# Interface mutations in a minibinder against a MerR-type protein

The target is a bacterial protein containing a MerR-type helix-turn-helix domain.

Target sequence: MTDILDIAAIARATGLTSRALRFYEARGLVAPLRTASGRRLFGPAELARLHELLALKRAGLSLAQIKTLFDGRPIDLGALLRAQIAAIDAQAQELAQARSHLETALSRIDRGEPLDAATLCSLIRSGESMTMQEEWKAVSGRYISAQAEADFAETMPNMPADFDQAAYSAQWADLTTRIEAALPLDPASAAAGAFYDEWQALLAPFTAIATPAMMEGVTRMYDHVDEWKDERHPPFASAVWDFIRSVGAARQM

The site is largely helical and rich in alanine and leucine. Target residues A59, L61, L69, A79, L80, A83, A86 and A87 provide nonpolar surface, while a loop carrying R73, P74 and I75 offers a positive charge and backbone groups available for hydrogen bonding.

Starting sequence of the 67-residue minibinder: SPEADRIANLFLEEILKFKSSGKASSSPAGERLLEKMVDNYVGFRKGKVKNPRKAWDEAQEELAALQ

Predicted complex (target, then binder):
């Protein structure tokens, strides 16, 4: 008795318009039942089809692609619902992690404890992570090949378990600051060679695992740093990069 | 086959997660990957995929590369 709905009942229950339902019928995406007078009715099977159509459309499939699927084997509604639940669970997990970071920081404040740099970095990372990752991918995607992207995913987990990321970042910041302060400097000078040797030593953990495609992509990205530096803050000034490239070129002569 | 059906369902899950995250629309590479995953899913449903495990492994590598 609530198993069959006319168009007016569907519009009230779902927010869809009669125009949208007629458009989908004309495209062969739904096939309503008909009364003798020609009124459209939707039973459970027609409602399930409508749900499948709308869920796949929201997922980004074109109506042509959806039609192709509907002309083949029936959609597994259970699999579709599980996939929708998995997407919801992933979003809920991200929110729970952000909440947990805030609770940890509040607990320290409530105990009168200072927030250390690691806790503050964790709060910043929680607030920046989605936007920061997407923006960095947009920049790197202009210079990093698909092969290099795959190589990064395969090789970067191989960092040693005792690797101190904070200390490593501090070493890079120290070196690049010292180089910038020394510019302009003759790339053939002994001082330039010493800076280049330090640069190569800090780069060694990366070069030990990097493929040729990874090295080419990173080099190309920083060779074009002036194109993206206003979009994402680079780890060092373009003058530092240009200097290191010049020293490398001079040493190969 | 049961493995092909299971892998098709895994593709459907990844398509919905990828779309709902907003990452698919944030770059041309993301849009291309979504299109490829949809094409794979359609191919599985039509019986056109010879090696379902290989197709899945390749898609997972491309997803990881966008992260």
């Amino acid at each position: 008795m609530t198993d069959i709905l006319d168009i007016a009942a569907i519009a009230r229950a779902t927010g869809l318009t009669s125009r949208a339902l007629r458009f989908y019928e004309a495209r062969g995406l739904v096939a309503p039942l008909r009364t003798a007078s020609g009124r459209r009715l939707f039973g459970p099977a027609e409602l399930a089809r409508l749900h499948e159509l709308l869920a796949l459309k929201r997922a980004g499939l074109s109506l042509a692609q959806i039609k192709t699927l509907f002309d083949g084997r029936p959609i597994d509604l259970g699999a579709l619902l599980r996939a929708q639940i998995a997407a919801i669970d992933a979003q809920a997990q991200e929110l729970a992690q952000a909440r947990s970071h805030l609770e940890t920081a509040l607990s320290r404040i409530d105990r009168g404890e200072p927030l250390d740099a690691a806790t503050l970095c964790s709060l910043i990372r929680s607030g920046e992570s989605m936007t920061m990752q997407e923006e960095w991918k947009a920049v790197s995607g202009r210079y990093i090949s698909a092969q290099a992207e795959a190589d990064f995913a395969e090789t970067m987990p191989n960092m040693p378990a005792d690797f101190d990321q904070a200390a490593y970042s501090a070493q890079w910041a120290d070196l690049t600051t010292r180089i910038e302060a020394a510019l302009p400097l003759d790339p053939a000078s002994a001082a330039a060679g010493a800076f280049y040797d330090e640069w190569q030593a800090l780069l060694a953990p990366f070069t030990a695992i990097a493929t040729p495609a990874m090295m080419e992509g990173v080099t190309r990205m920083y060779d074009h740093v002036d194109e993206w530096k206003d979009e994402r803050h680079p780890p060092f000034a373009s003058a530092v990069w240009d200097f290191i490239r010049s020293v490398g070129a001079a040493r190969q002569m | 086959s049961p493995e092909a059906d299971r892998i098709a369902n895994l593709f459907l899950e990844e398509i919905l997660k990828f779309k709902s995250s907003g990452k698919a629309s944030s770059s041309p590479a993301g849009e291309r990957l979504l299109e490829k995953m949809v094409d794979n899913y359609v191919g599985f449903r039509k019986g056109k995929v010879k090696n379902p495990r290989k197709a899945w492994d390749e898609a997972q590598e491309e997803l990881a590369a966008l992260q």

The binder engages this site with two helices. On helix 1, L12, L16 and K17 lie against the target helix that includes L80 to A87, and binder D5 forms a salt bridge with target R73. On helix 2, V38 rests on target L61, binder Y41 and V42 meet target L69, and binder R45 hydrogen bonds to the backbone of the target loop.

Structures and outcomes are computed, not measured, with binding changes reflecting how a model rates each variant's predicted interface. Each candidate is made from, and compared with, the current lead, meaning the best design up to that point.

## 1. Y41K

The mutation Y41K, in binder helix 2, is predicted to be harmful. Tyrosine lies against target L69 in the starting design, whereas the lysine variant cannot be placed reliably on the target. A flexible, charged side chain is probably a poor substitute for an aromatic ring beside leucine. The starting design remains the current lead.

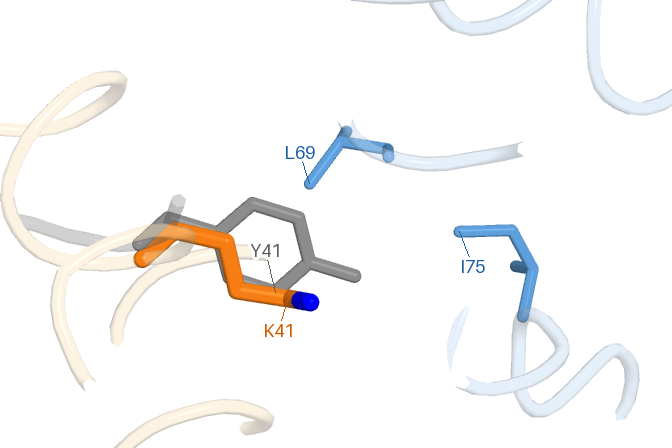
Y41K is laid onto the earlier pose, with the old side chain in gray, the new one in orange and target L69 and I75 in blue. Each close-up shows one of several predicted models, with close polar atoms joined by dashes; the text follows the consensus of the predictions, so the two can differ.

## 2. K17A

Shortening a helix 1 lysine with K17A is also predicted to be harmful. Binder K17 contacts target A86 and A87, presumably through the hydrocarbon portion of its side chain. Alanine may be too short to cover that surface, although the candidate has no dependable pose in which to check this. K17 is kept.

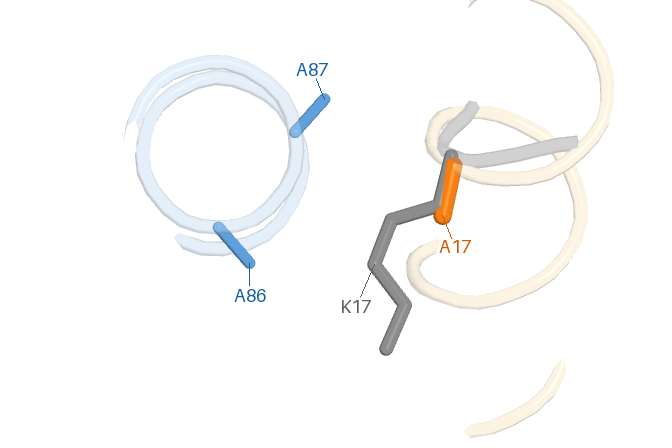
K17A is overlaid on the earlier pose beside target A86 and A87.

## 3. L12K

For L12K, on helix 1, the predicted effect is harmful. The leucine sits against target L80 and A83, and with lysine in its place the binding arrangement becomes uncertain. The likely cost is moving a charge out of water and onto a nonpolar patch. The current lead is unchanged.

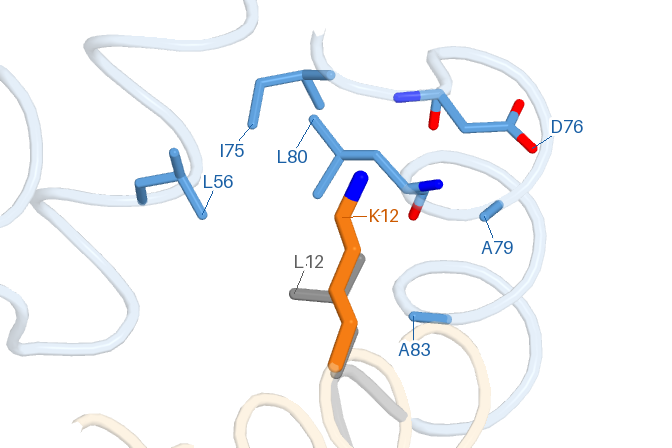
L12K is superimposed on the earlier pose among target residues including A79, L80 and A83.

## 4. E13W+L16R

Together, the helix 1 mutations E13W+L16R are predicted to be harmful. In the current lead, E13 touches target A83, and binder L16 fits among target A59, A83 and Q84. The double mutant yields no trustworthy pose. The bulk of tryptophan, the charge of arginine or both could be responsible, and neither mutation is carried forward.

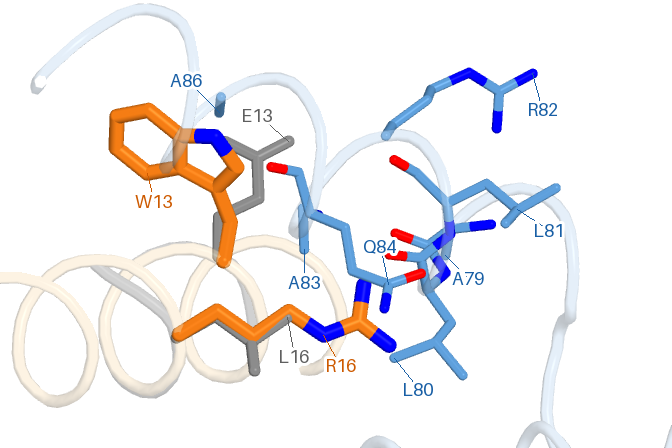
E13W+L16R is laid onto the earlier pose near target residues including L80, A83 and Q84.

## 5. L16F

The single mutation L16F is predicted to be helpful. Phenylalanine preserves the leucine's contacts with target A59, A83 and Q84 and extends to target A55 and L80. Elsewhere, the backbone of binder S20 gains a hydrogen bond to target Q91. The target's small alanine side chains appear to leave a hollow that the ring fills more completely than leucine does. This candidate becomes the current lead.

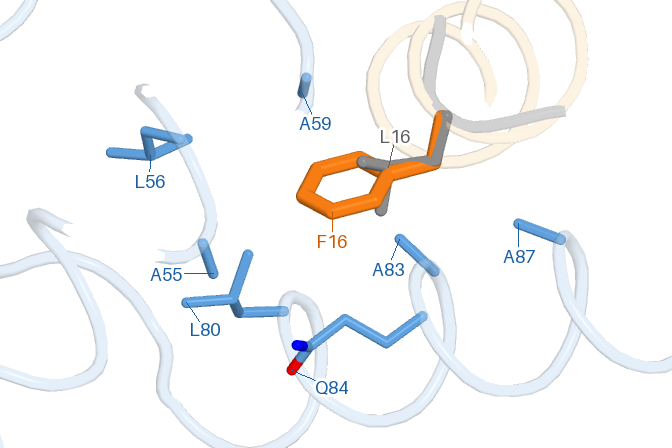
L16F is shown near target A55, A59, L80, A83 and Q84, with the old binder laid onto the new pose.

## 6. F16G

Removing that side chain with F16G has a harmful predicted effect. Where the ring packs broadly, glycine only grazes target A83 and A87, and the binder shifts. New contacts appear, including a hydrogen bond from binder N9 to target D76, but binder K17 leaves target A87 and binder S20 loses its bond to target Q91. The gains apparently cannot offset an empty hollow, and glycine may also weaken the helix. F16 stays.

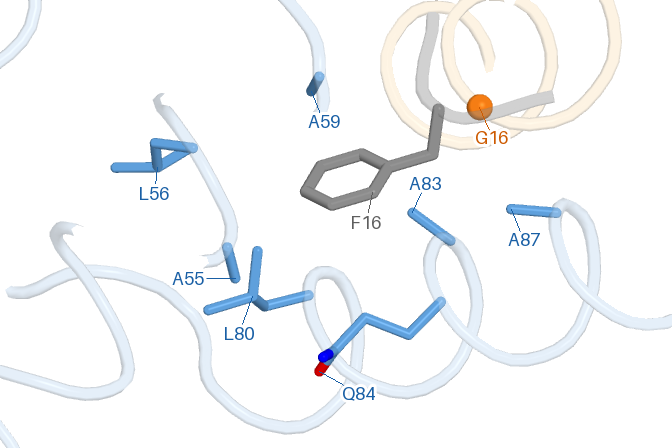
F16G is shown with target residues including A55, A59, L80, A83 and A87.

## 7. L34H

On helix 2, L34H is predicted to be helpful. Leucine makes only glancing contact with target A59, whereas histidine hydrogen bonds to that residue's backbone and rests against target G60. The pose shifts, and the bond between binder S20 and target Q91 is lost. Backbone groups near the end of a target helix often lack partners, which may explain why a polar ring suits this spot. The current lead now carries L16F+L34H.

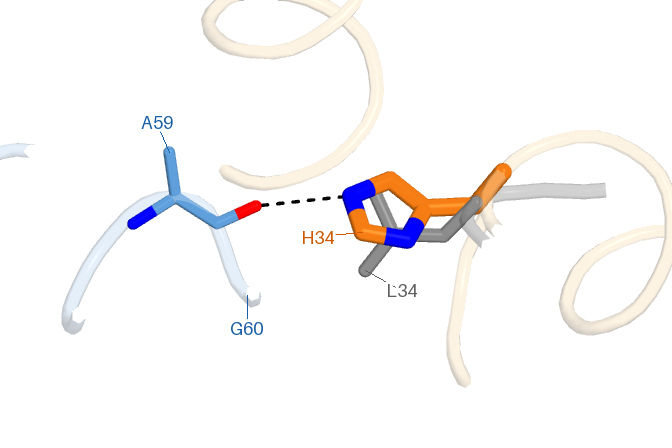
L34H is shown beside target A59 and G60.

## 8. L12E

An acidic replacement on helix 1, L12E, is predicted to be harmful. Glutamate still touches target L80 and A83, as leucine does. Farther away, binder Y41 gains contact with target L61, while binder R45 loses its hydrogen bond to the backbone of target P74. Taken with L12K, the result suggests that this nonpolar patch disfavors a charge of either sign. Leucine is retained.

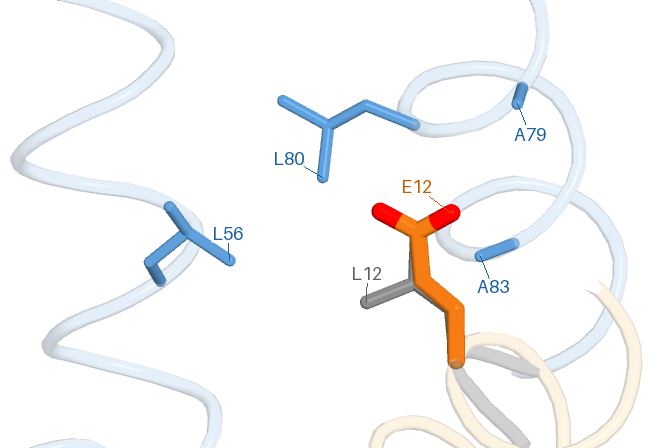
L12E is shown with target L56, A79, L80 and A83.

## 9. S20A

S20A is predicted to be harmless, leaving the design about level with the current lead. Serine and alanine at this helix 1 position both contact target Q91, although the pose moves. The serine hydroxyl therefore seems dispensable. With no clear gain, the mutation is not adopted.

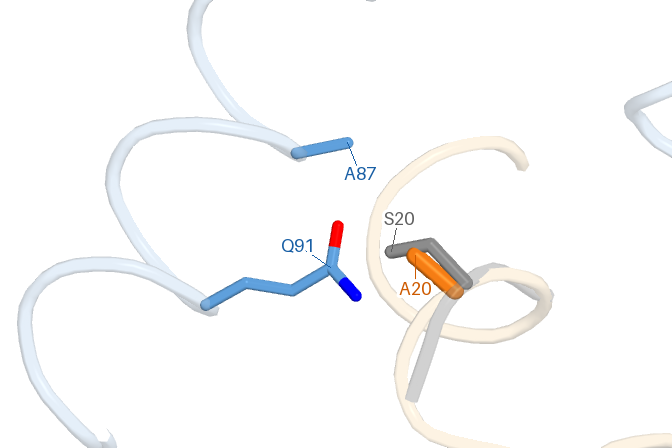
S20A appears beside target A87 and Q91, with the old binder laid onto the new pose.

## 10. F16K

The prediction for F16K is strongly harmful. Phenylalanine contacts target A55, A59, L80, A83 and Q84, but the lysine variant has no reliable placement. Losing the ring while introducing a charge into a mostly nonpolar hollow plausibly imposes a double penalty. The candidate containing L16R is consistent with this reading, though it does not isolate the effect. The current lead keeps F16.

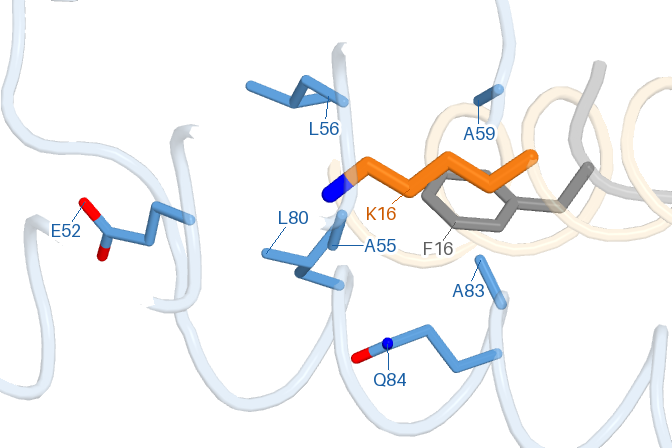
F16K is overlaid on the earlier pose among target residues including A55, A59, L80, A83 and Q84.

## 11. S20Q

Lengthening binder residue 20 with S20Q is predicted to be neutral. Glutamine maintains the contact with target Q91 and also reaches target A87, without evident benefit. Since serine, alanine and glutamine fare similarly, this position probably lies at a tolerant edge of the interface. Serine stays.

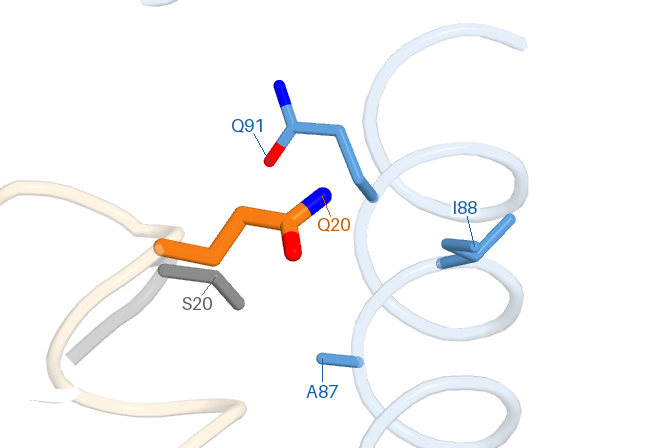
S20Q is shown with target A87, I88 and Q91.

## 12. F44E

F44E, on helix 2, is predicted to be harmless but brings no advantage. Both side chains merely brush target R73, and glutamate forms no salt bridge with it despite their opposite charges. Binder L12 picks up a contact with target A79. Position 44 seems too peripheral for this charge to matter, and the current lead stands.

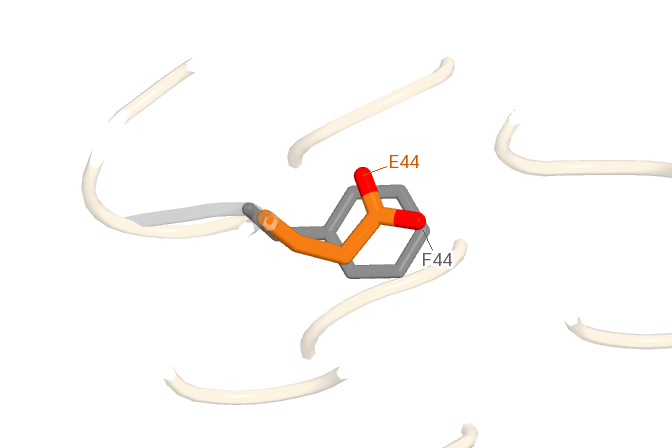
F44E is shown with no target residue near enough to be drawn.

## 13. V38I+F44I

The helix 2 pair V38I+F44I is predicted to be helpful. Binder I38 keeps the valine's contact with target L61 and adds target G60, while binder I44 makes no persistent target contact in place of the phenylalanine's faint one. Binder K19 gains contact with target R58, and binder H34 no longer rests on target G60. The added reach of I38 is a plausible explanation, but neither mutation is tested alone, so the credit belongs to the pair. Both enter the current lead.

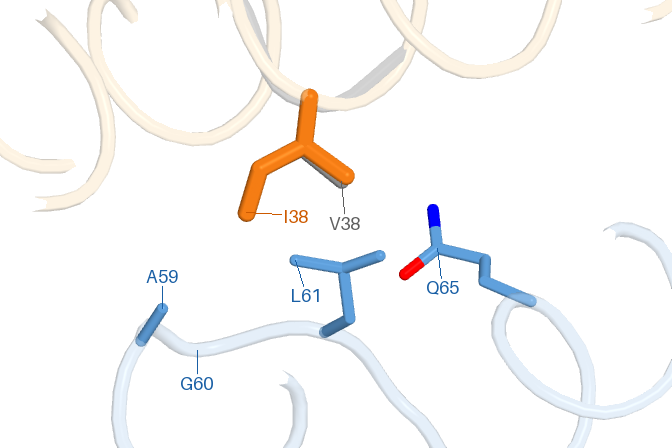
V38I is shown near target A59, G60, L61 and Q65, with the old binder laid onto the new pose.

## 14. K19Y+V42M

Combining K19Y+V42M has a neutral predicted effect. On helix 1, tyrosine retains the lysine's contacts with target R58 and A59 and adds G60. On helix 2, methionine reaches beyond target L69 to Q65 and T68, and binder F16 also gains target L56. However, binder I38 loses target G60, and hydrogen bonds disappear between binder D39 and target Q65 and between binder R45 and the target P74 backbone. These gains and losses may cancel. Neither mutation is kept.

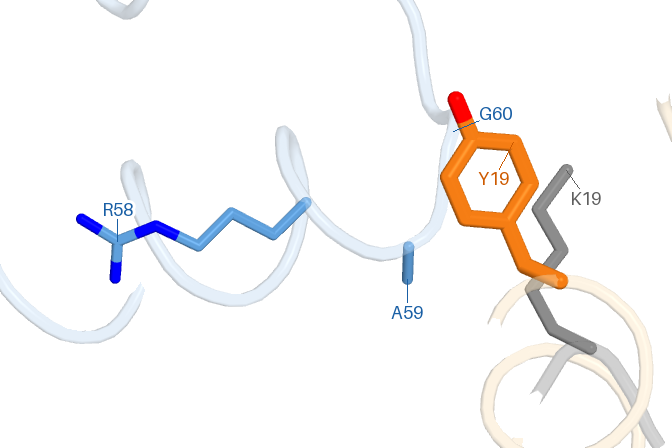
K19Y is shown beside target R58, A59 and G60.

## 15. F16Y

Adding a ring hydroxyl through F16Y is predicted to be harmful. Tyrosine preserves the phenylalanine's contacts and hydrogen bonds to the backbone of target A55, while binder K19 loses contact with target R58. The contacts alone do not clearly explain the decline. One possibility is that the new bond fails to repay the cost of stripping water from the hydroxyl. Phenylalanine is retained.

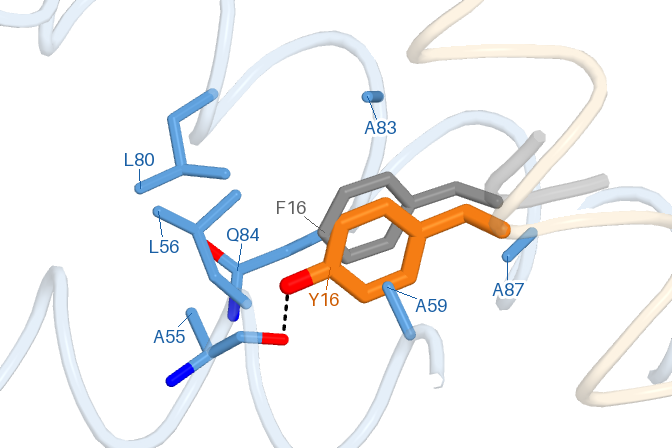
F16Y is shown with target residues including A55, A59, L80, A83 and Q84.

## The final design and what the target favors

The best design is candidate 13, which carries L16F+L34H+V38I+F44I. Its interface is modelled with confidence, and its predicted binding is far better than that of the starting design.

Final sequence: SPEADRIANLFLEEIFKFKSSGKASSSPAGERLHEKMIDNYVGIRKGKVKNPRKAWDEAQEELAALQ

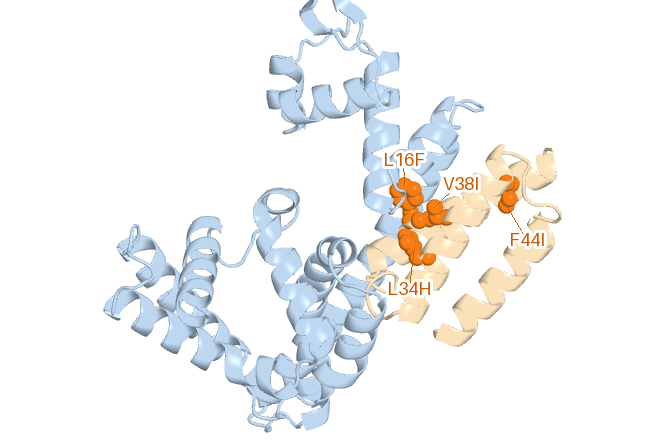
The final complex shows the target in pale blue, the binder in pale orange and the side chains that differ from the start as orange spheres.

On binder helix 1, the predictions favor nonpolar packing against the target's alanine-rich surface. Phenylalanine is the best residue tried at position 16, where it spans target A55, A59, L80, A83 and Q84. Leucine is preferred to a charged residue at binder position 12, and the long lysine side chain to alanine at 17.

On binder helix 2, they favor histidine at 34, bonded to the backbone of target A59, and tyrosine over lysine at 41, against target L69. Isoleucine at 38, beside target G60 and L61, is favored in combination with binder I44. Binder D5, D39 and R45 supply polar contacts in the final model, although no mutation tests them directly.

Binder positions 20 and 44 tolerate the substitutions tried, and enlarging 19 and 42 together brings no predicted gain. The changes to avoid, according to the predictions, are a charge at 12 or 16, lysine at 41, trimming the side chain at 16 or 17, and adding a hydroxyl to the ring at 16.